Q: What is the target, and where does the binder sit?

A: It is an AraC-family transcriptional regulator from Clostridiaceae, possibly a single domain of it. A 67-residue minibinder lies against a site made of several helices and their connecting loops. All structures and binding effects here are computed estimates that only experiments could confirm.

Q: The target sequence is MLKTARKMNQAINQERDMTTRQVIQQAKQYIMDNYQNPDLSVEMICRHLHMSPAYFSTMFKKETGQAYIAYLTEIRLNKAVELLNKTDDKTYVIASKVGYQEQNYFSYVFKKKFGVSPTKFRGAR

The starting binder is MPFSDLSPAELARLAARNPEALEAFLELFESALSMGRPSPELRALARPLFKRANEDDDDDDDDQQDD

Structure prediction before any mutation:
């Protein structure tokens, strides 16, 4: 009786873990496809994937090692570096293209990640 | 020192001169972003605060914010 209940718990947990990984991979793809949208949010992702925001936030951090906003920021700032290297776009144009509504917030998080402003980053090349 | 009892406006005023408070304000702002929409009030508090935090750079382009 106890062995049967433990086997059922293990099977349920393994199926849940596989389903969670699949859903988190779908979430990562949705973020990659939509990072340019300044309104992208946990609520949008959860509506698309039919899950609760609380469950998503916990499981996303468990599976990826970082919170949603940190993951999104990495994507946006890496794309910003690409634009800084390949174009002469002004800072506010780059911020808009990678999904930031506010240039000053973009510049702040960029400097926090790279140690220098976007303009100095480009000039140091 | 904990900032959990401060309103967003009180935290923003302290953040203008206190780096730990600025970090706490960033966390508040990013939590709101994660949920989809910082309020207009929170955005208004954030805008000058992040502008001021950036001003020790030579690339302050105030004209970039006028459309």
């Amino acid at each position: 009786m106890l062995k049967t209940a433990r086997k059922m718990n293990q099977a349920i947990n393994q199926e849940r873990d596989m389903t969670t990984r699949q859903v988190i991979q779908q979430a990562k793809q949705y973020i990659m496809d939509n990072y340019q949208n300044p309104d992208l949010s946990v609520e949008m992702i959860c509506r698309h994937l039919h899950m609760s925001p609380a469950y998503f936030s916990t499981m996303f951090k468990k599976e990826t090692g970082q919170a949603y906003i940190a993951y999104l920021t990495e994507i946006r700032l890496n794309k910003a570096v690409e634009l800084l290297n390949k174009t002469d776009d002004k800072t506010y144009v780059i911020a808009s293209k990678v999904g930031y509504q506010e240039q000053n917030y973009f510049s702040y998080v960029f400097k926090k990640k790279f140690g220098v402003s976007p303009t100095k980053f480009r000039g140091a090349r | 020192m904990p900032f959990s009892d401060l309103s967003p406006a009180e935290l923003a005023r302290l953040a203008a001169r206190n780096p730990e408070a600025l970090e706490a304000f960033l966390e508040l702002f990013e939590s709101a972003l994660s949920m989809g929409r910082p309020s207009p009030e929170l955005r208004a508090l954030a805008r000058p605060l992040f502008k001021r935090a950036n001003e020790d750079d030579d690339d302050d382009d105030d004209d970039q914010q006028d459309d």

How do they meet?

A: Binder helices 2 and 3 lie against the target helix bearing N104, Y105 and Y108. Helix 2 also reaches target V42, Y68 and I69, and an acidic tail follows helix 3. Each trial is compared with the reference, the best design so far, initially this one.

Q: Trial 1 is N54W/Q64M. Binder N54, in helix 3, hydrogen-bonds to the backbone of target N104 and rests on S107, while Q64 in the tail touches Q103. What happens?

A: The pair is predicted to diminish binding sharply. W54 hydrogen-bonds to S107 instead, M64 only grazes Q103 and N104, and helix 2 loses some packing on target Y105 and Y108. The bulky indole may unseat the helices, though neither replacement is tested alone.

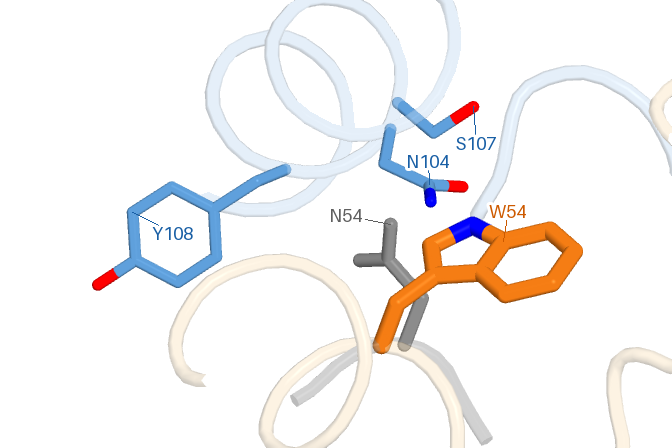
N54W beside target N104, S107 and Y108, with the old side chain gray, the new one orange and target residues blue. Here and below, any dashes link polar atoms that lie close in one sampled model; a bond that most other predictions lack is treated as absent in the text.

Q: Trial 2 is F29V/R43N. F29 in helix 2 leans on target Y105, and R43 in helix 3 just brushes Q101 and E102.

A: Predicted binding is essentially unchanged, so the reference stays. V29 still meets Y105 and N43 remains peripheral, although binder E30 loses its hold on Y105. A ring at 29 seems dispensable here.

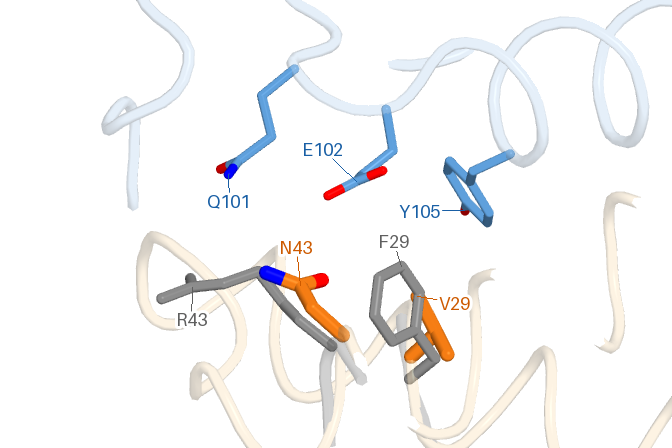
F29V and R43N with target Q101, E102 and Y105.

Q: What about trial 3, F29L/Q65E? F29 again starts on target Y105, and the tail's Q65 hardly reaches Q103.

A: This is predicted to diminish binding. L29 keeps Y105 and E65 finds Y92, but packing disappears between binder L26 and Y108, E30 and Y105, and N54 and S107. Since valine was tolerated at 29, losing the ring is an unconvincing explanation, and the cause stays open.

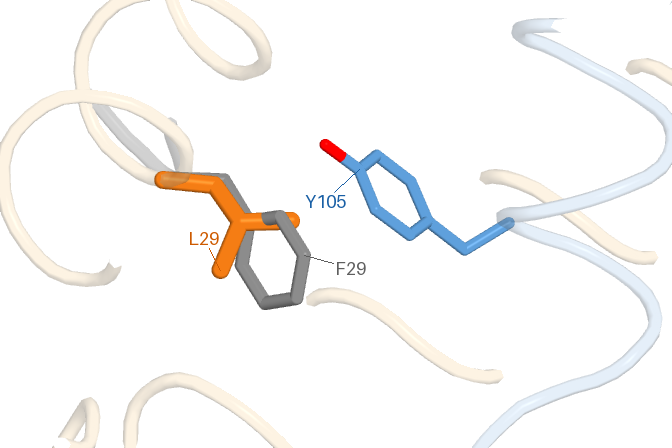
F29L next to target Y105.

Q: Trial 4 tries L26F/D59E. L26 in helix 2 sits against target Y105, Y108 and K112, and D59 in the tail hydrogen-bonds to S117.

A: No real change in binding is predicted. F26 keeps those neighbors and adds V109, while E59 has no lasting partner. There appears to be room for a ring at 26, though a gain and a loss could be cancelling.

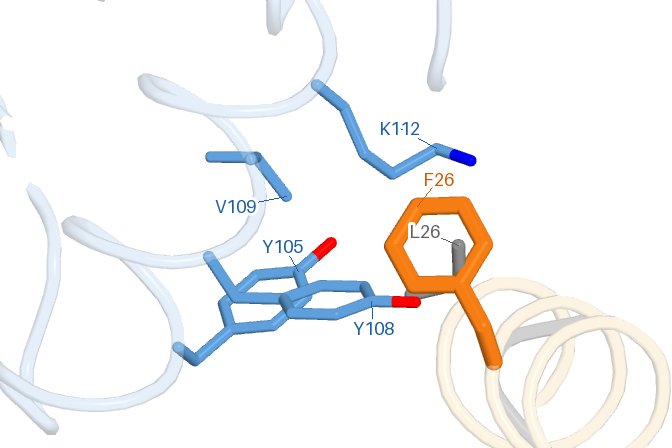
L26F among target Y105, Y108, V109 and K112.

Q: In trial 5, L33E/A53I, the old residues each touch a target tyrosine: L33 in helix 2 meets Y105, and A53 in helix 3 meets Y108.

A: Together they are predicted to diminish binding greatly. Both new residues still touch their tyrosines, but binder L22 leaves Y108, L26 leaves Y105, and E23 loses its salt bridge to K112. Placing a charge in nonpolar packing may be costly, as may crowding the alanine's space.

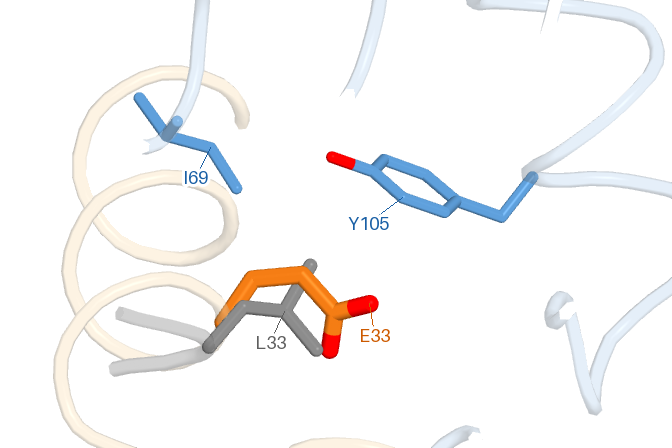
L33E near target I69 and Y105.

Q: Trial 6 combines E23M/N54D. E23 in helix 2 pairs with target K112, and N54 bonds to the N104 backbone and touches S107.

A: The replacements are predicted to diminish binding severely, and the binder cannot be placed reliably, so new contacts are unknown. Methionine cannot form a salt bridge, and aspartate lacks asparagine's hydrogen-bond-donating amide. Either could matter.

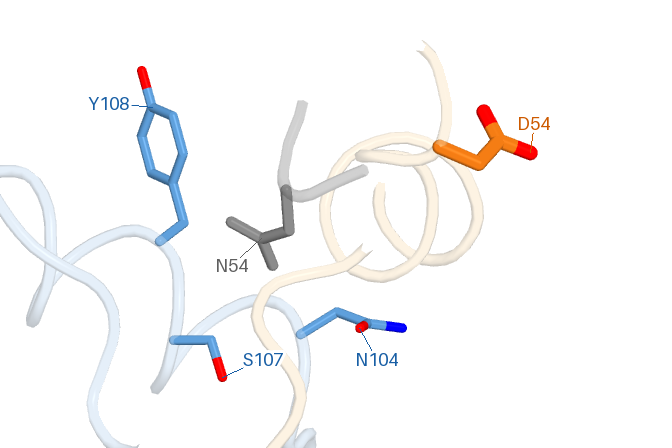
N54D laid onto the earlier design's pose, with target N104, S107 and Y108.

Q: Trial 7 is D63Y alone, at a tail position with no persistent target contact.

A: It is predicted to leave binding about level. Y63 settles against target K90 and Y92, but contacts made by a probably flexible tail may be worth little.

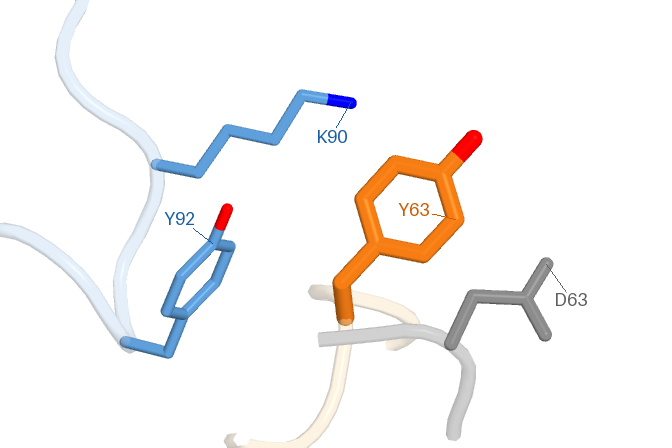
D63Y with target K90 and Y92.

Q: Trial 8 is L22F. L22, in helix 2, rests on target Y108.

A: This replacement is predicted to boost binding, and the design becomes the reference. F22 stays on Y108, where a broad aromatic face plausibly fits better. Elsewhere, binder R37 gains packing on Q101 and R43 on E102, while L26 leaves Y105 and K112 and the E23 salt bridge to K112 goes. That bridge is apparently not essential.

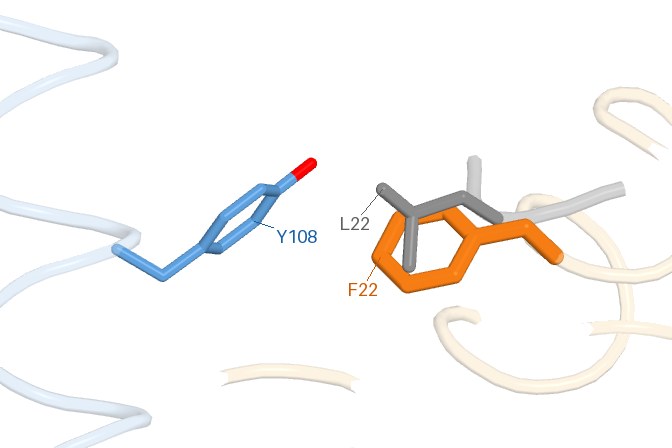
L22F against target Y108.

Q: With F22 carried forward, trial 9 is R43K. R43 now lies against target E102 and forms a salt bridge with it.

A: Binding is expected to stay much the same. K43 only skims Q101 and E102, and binder R37 leaves Q101, while D57 gains a contact with S117 and a salt bridge to K120. These peripheral interactions may be interchangeable.

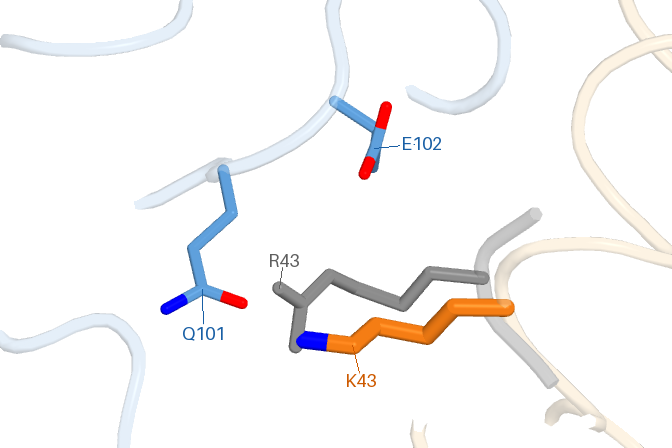
R43K near target Q101 and E102.

Q: Trial 10 is A53W/D61E. A53 touches target Y108, and D61 in the tail grazes T91 and Q103.

A: The combination is predicted to diminish binding. Neither new residue holds a contact. Binder N54 loses a hydrogen bond to the Y108 backbone, and R37 and R43 lose their packing, although the E23 salt bridge returns. Tryptophan may be too large for this spot, which would fit the earlier trial with isoleucine.

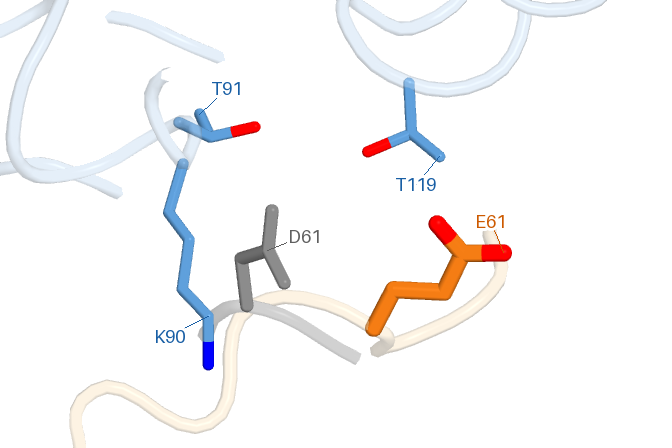
D61E with target K90, T91 and T119.

Q: And trial 11, D56N, where the old tail residue has no regular partner on the target?

A: The predicted effect on binding is negligible. N56 has no partner either, suggesting that this charge contributes little.

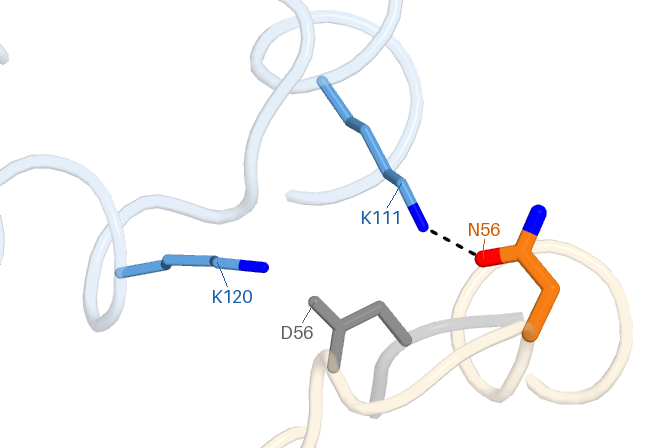
D56N with target K111 and K120.

Q: Trial 12 is F50L/N54D, both in helix 3. F50 contacts target N104, Y105 and Y108. N54 bonds to the backbones of N104 and Y108 and lies against S107 and Y108.

A: These are predicted to diminish binding steeply. L50 keeps the same neighbors, but D54 retains only its S107 contact, and a new salt bridge from binder D56 to K111 does not compensate. Aspartate cannot donate hydrogen bonds to backbone carbonyls, a likely cause, though the smaller residue at 50 may share the blame.

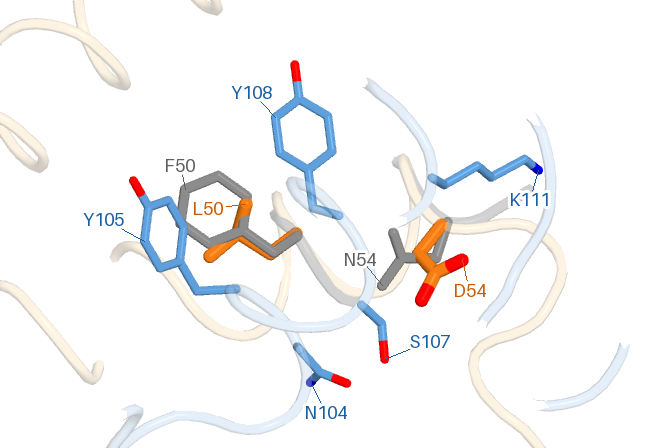
F50L and N54D with target N104, Y105, S107, Y108 and K111.

Q: Trial 13 brings L26P/D56G. L26 now touches just target Y108, and D56 has no stable contact.

A: This pair is predicted to diminish binding drastically, with no trustworthy bound arrangement to inspect. Proline lacks the backbone NH that a helix needs, so it probably disrupts helix 2. Phenylalanine, tolerated here earlier, poses no such problem.

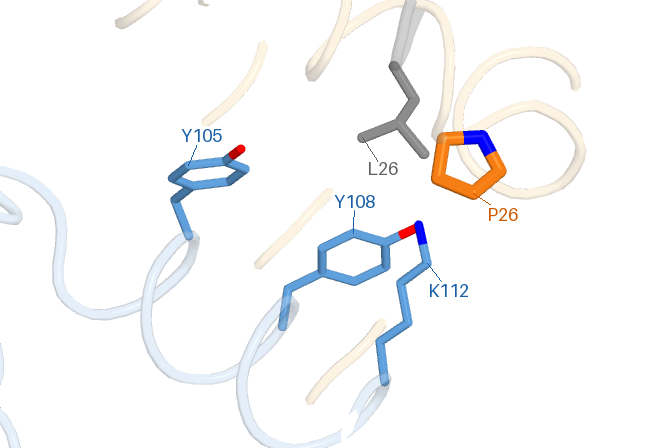
L26P with target Y105, Y108 and K112.

Q: Trial 14 is F29Y/S34A, both in helix 2. F29 leans on target Y105, while S34 touches Y68 and makes a backbone-to-backbone hydrogen bond with V42.

A: The two are predicted to boost binding, and both pass into the new reference. Y29 and A34 keep the same partners, so the contacts do not explain the gain. Alanine may stabilize the helix, or tyrosine's hydroxyl may suit a partly exposed position, but neither can be credited separately.

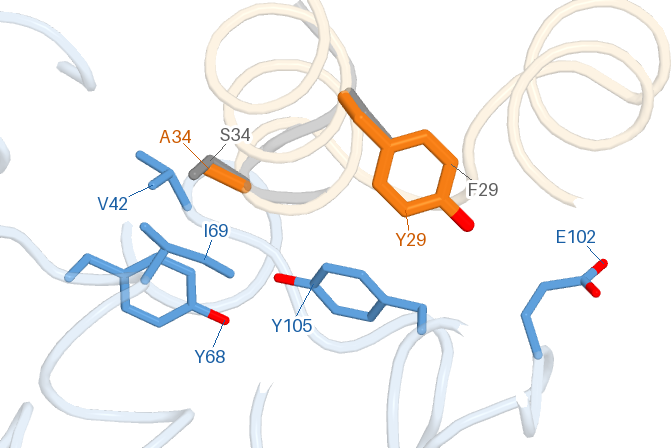
F29Y and S34A with target V42, Y68, I69, E102 and Y105.

Q: Trial 15 returns to D63Y. In this reference, D63 forms a salt bridge with target K90.

A: Predicted binding hardly moves. Y63 trades the bridge for contact with Q103, and binder N54 loses its bond to the Y108 backbone. The tyrosine's different landing place suggests a mobile tail.

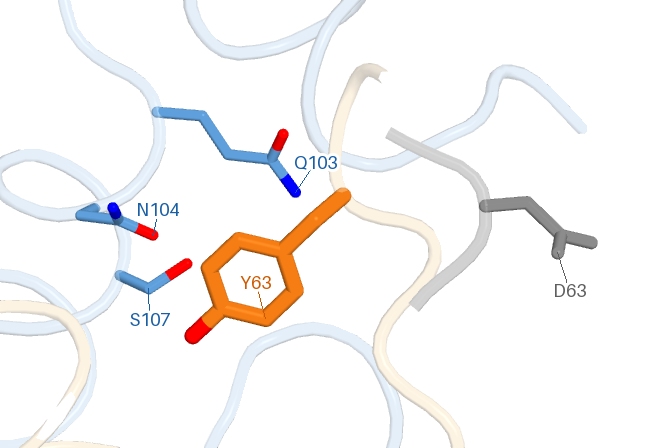
D63Y, with the old binder laid onto the new pose, near target Q103, N104 and S107.

Q: Trial 16 is A34T/F50N. A34 touches target Y68 and bonds through its backbone to V42, while F50 lies on N104, Y105 and Y108.

A: The change is predicted to diminish binding heavily, and where the binder sits becomes uncertain. Asparagine would remove a large nonpolar surface from the tyrosines, and branched threonine could disturb the helix or its close approach to V42. Their shares cannot be separated.

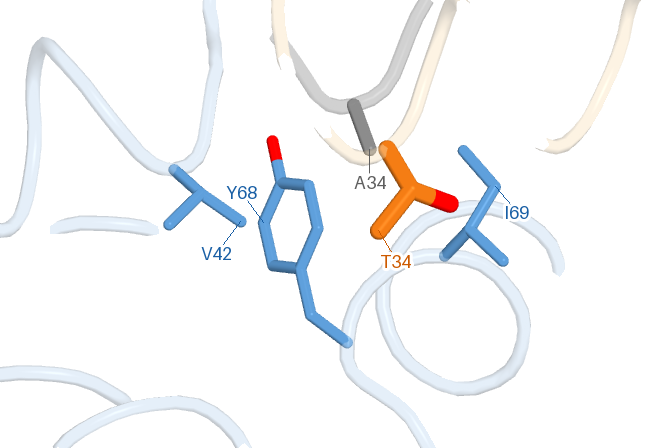
A34T beside target V42, Y68 and I69.

Q: Trial 17 pairs D63Y/D67Q. D63 bridges to target K90, and the terminal D67 has no settled contact.

A: Binding is predicted to hold steady. Neither new residue engages the target consistently, while binder R47 adds packing on E102. The K90 bridge again looks optional.

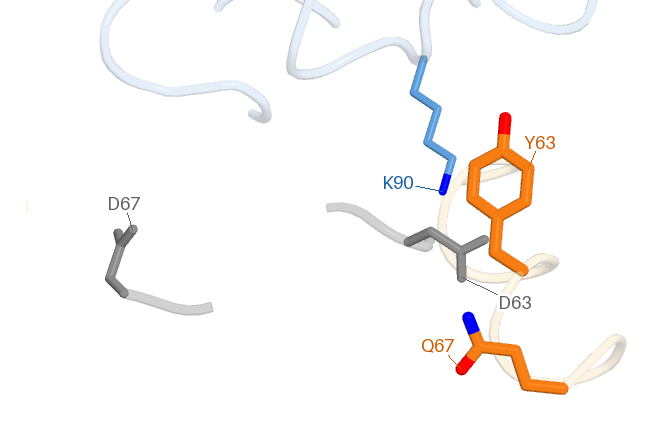
D63Y and D67Q, with the old binder laid onto the new pose, and target K90.

Q: Trial 18 is R43Q/D57T. Both old residues make salt bridges, R43 with target E102 and the tail's D57 with K111.

A: Little difference in binding is predicted. Q43 still touches E102, and T57 hydrogen-bonds to K111. Neutral polar groups seem adequate, perhaps because water weakens exposed charge pairs anyway.

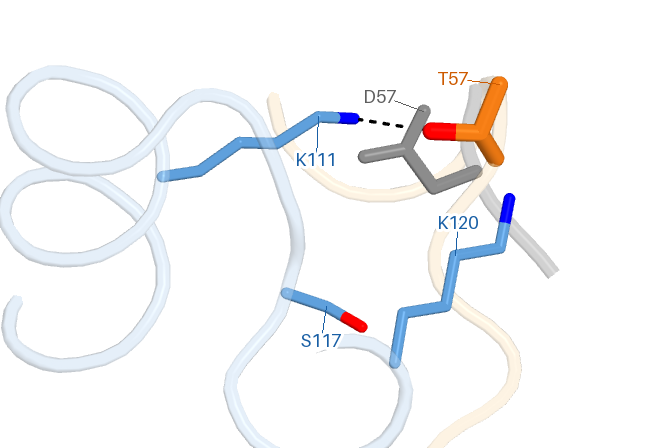
D57T with target K111, S117 and K120.

Q: Trial 19 is D58W/D61E, both in the tail. D58 scarcely meets target K120, and D61 rests on T91 and hydrogen-bonds to it.

A: The pair is predicted to have no appreciable effect on binding. W58 finds no lasting contact, E61 brushes T119, and binder D59 gains K120. That tolerance of D61E makes A53W the likelier culprit in trial 10, although the reference differs.

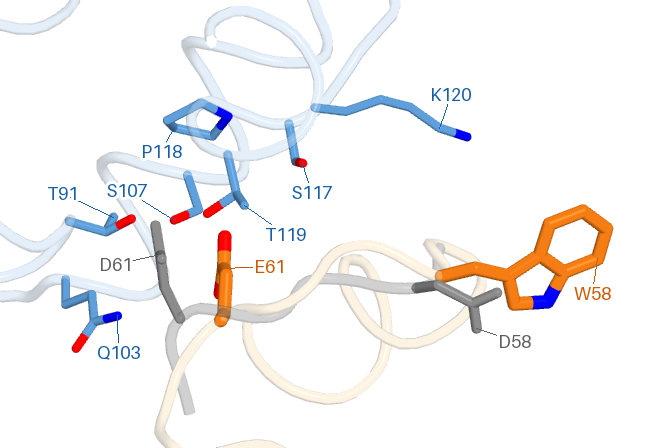
D58W and D61E with target T91, Q103, S107, S117, P118, T119 and K120.

Q: Which design comes out best overall?

A: The one from trial 14, carrying L22F/F29Y/S34A. It has a confidently modelled interface and is predicted to bind better than the start. Its sequence is MPFSDLSPAELARLAARNPEAFEAFLELYESALAMGRPSPELRALARPLFKRANEDDDDDDDDQQDD

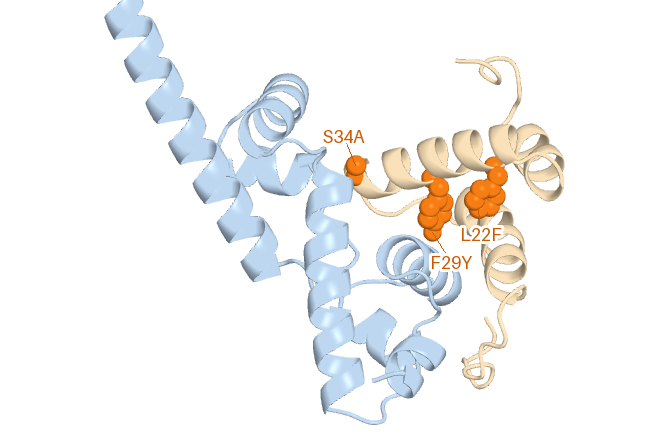
The final complex, with the target pale blue, the binder pale orange and side chains that differ from the start as orange spheres.

Q: What does this target want from a binder?

A: The predictions favor nonpolar and aromatic packing around target Y105 and Y108. Binder F22, L26 and A53 meet Y108, while Y29, E30 and L33 meet Y105, with E30 also hydrogen-bonding to it, and F50 spans both. Phenylalanine at 22 is the only gain traced to a single replacement. Tyrosine at 29 and alanine at 34 are favored as a pair, with 34 holding its backbone against target V42. Asparagine at 54 appears to suit the target backbone around N104.

The predictions argue against proline in helix 2, charge at 33, bulk at 53, a smaller or polar residue at 50, and aspartate or tryptophan at 54, though each warning comes from paired replacements. Position 43 and most tested tail positions tolerate change, and extra contacts there bring no predicted benefit.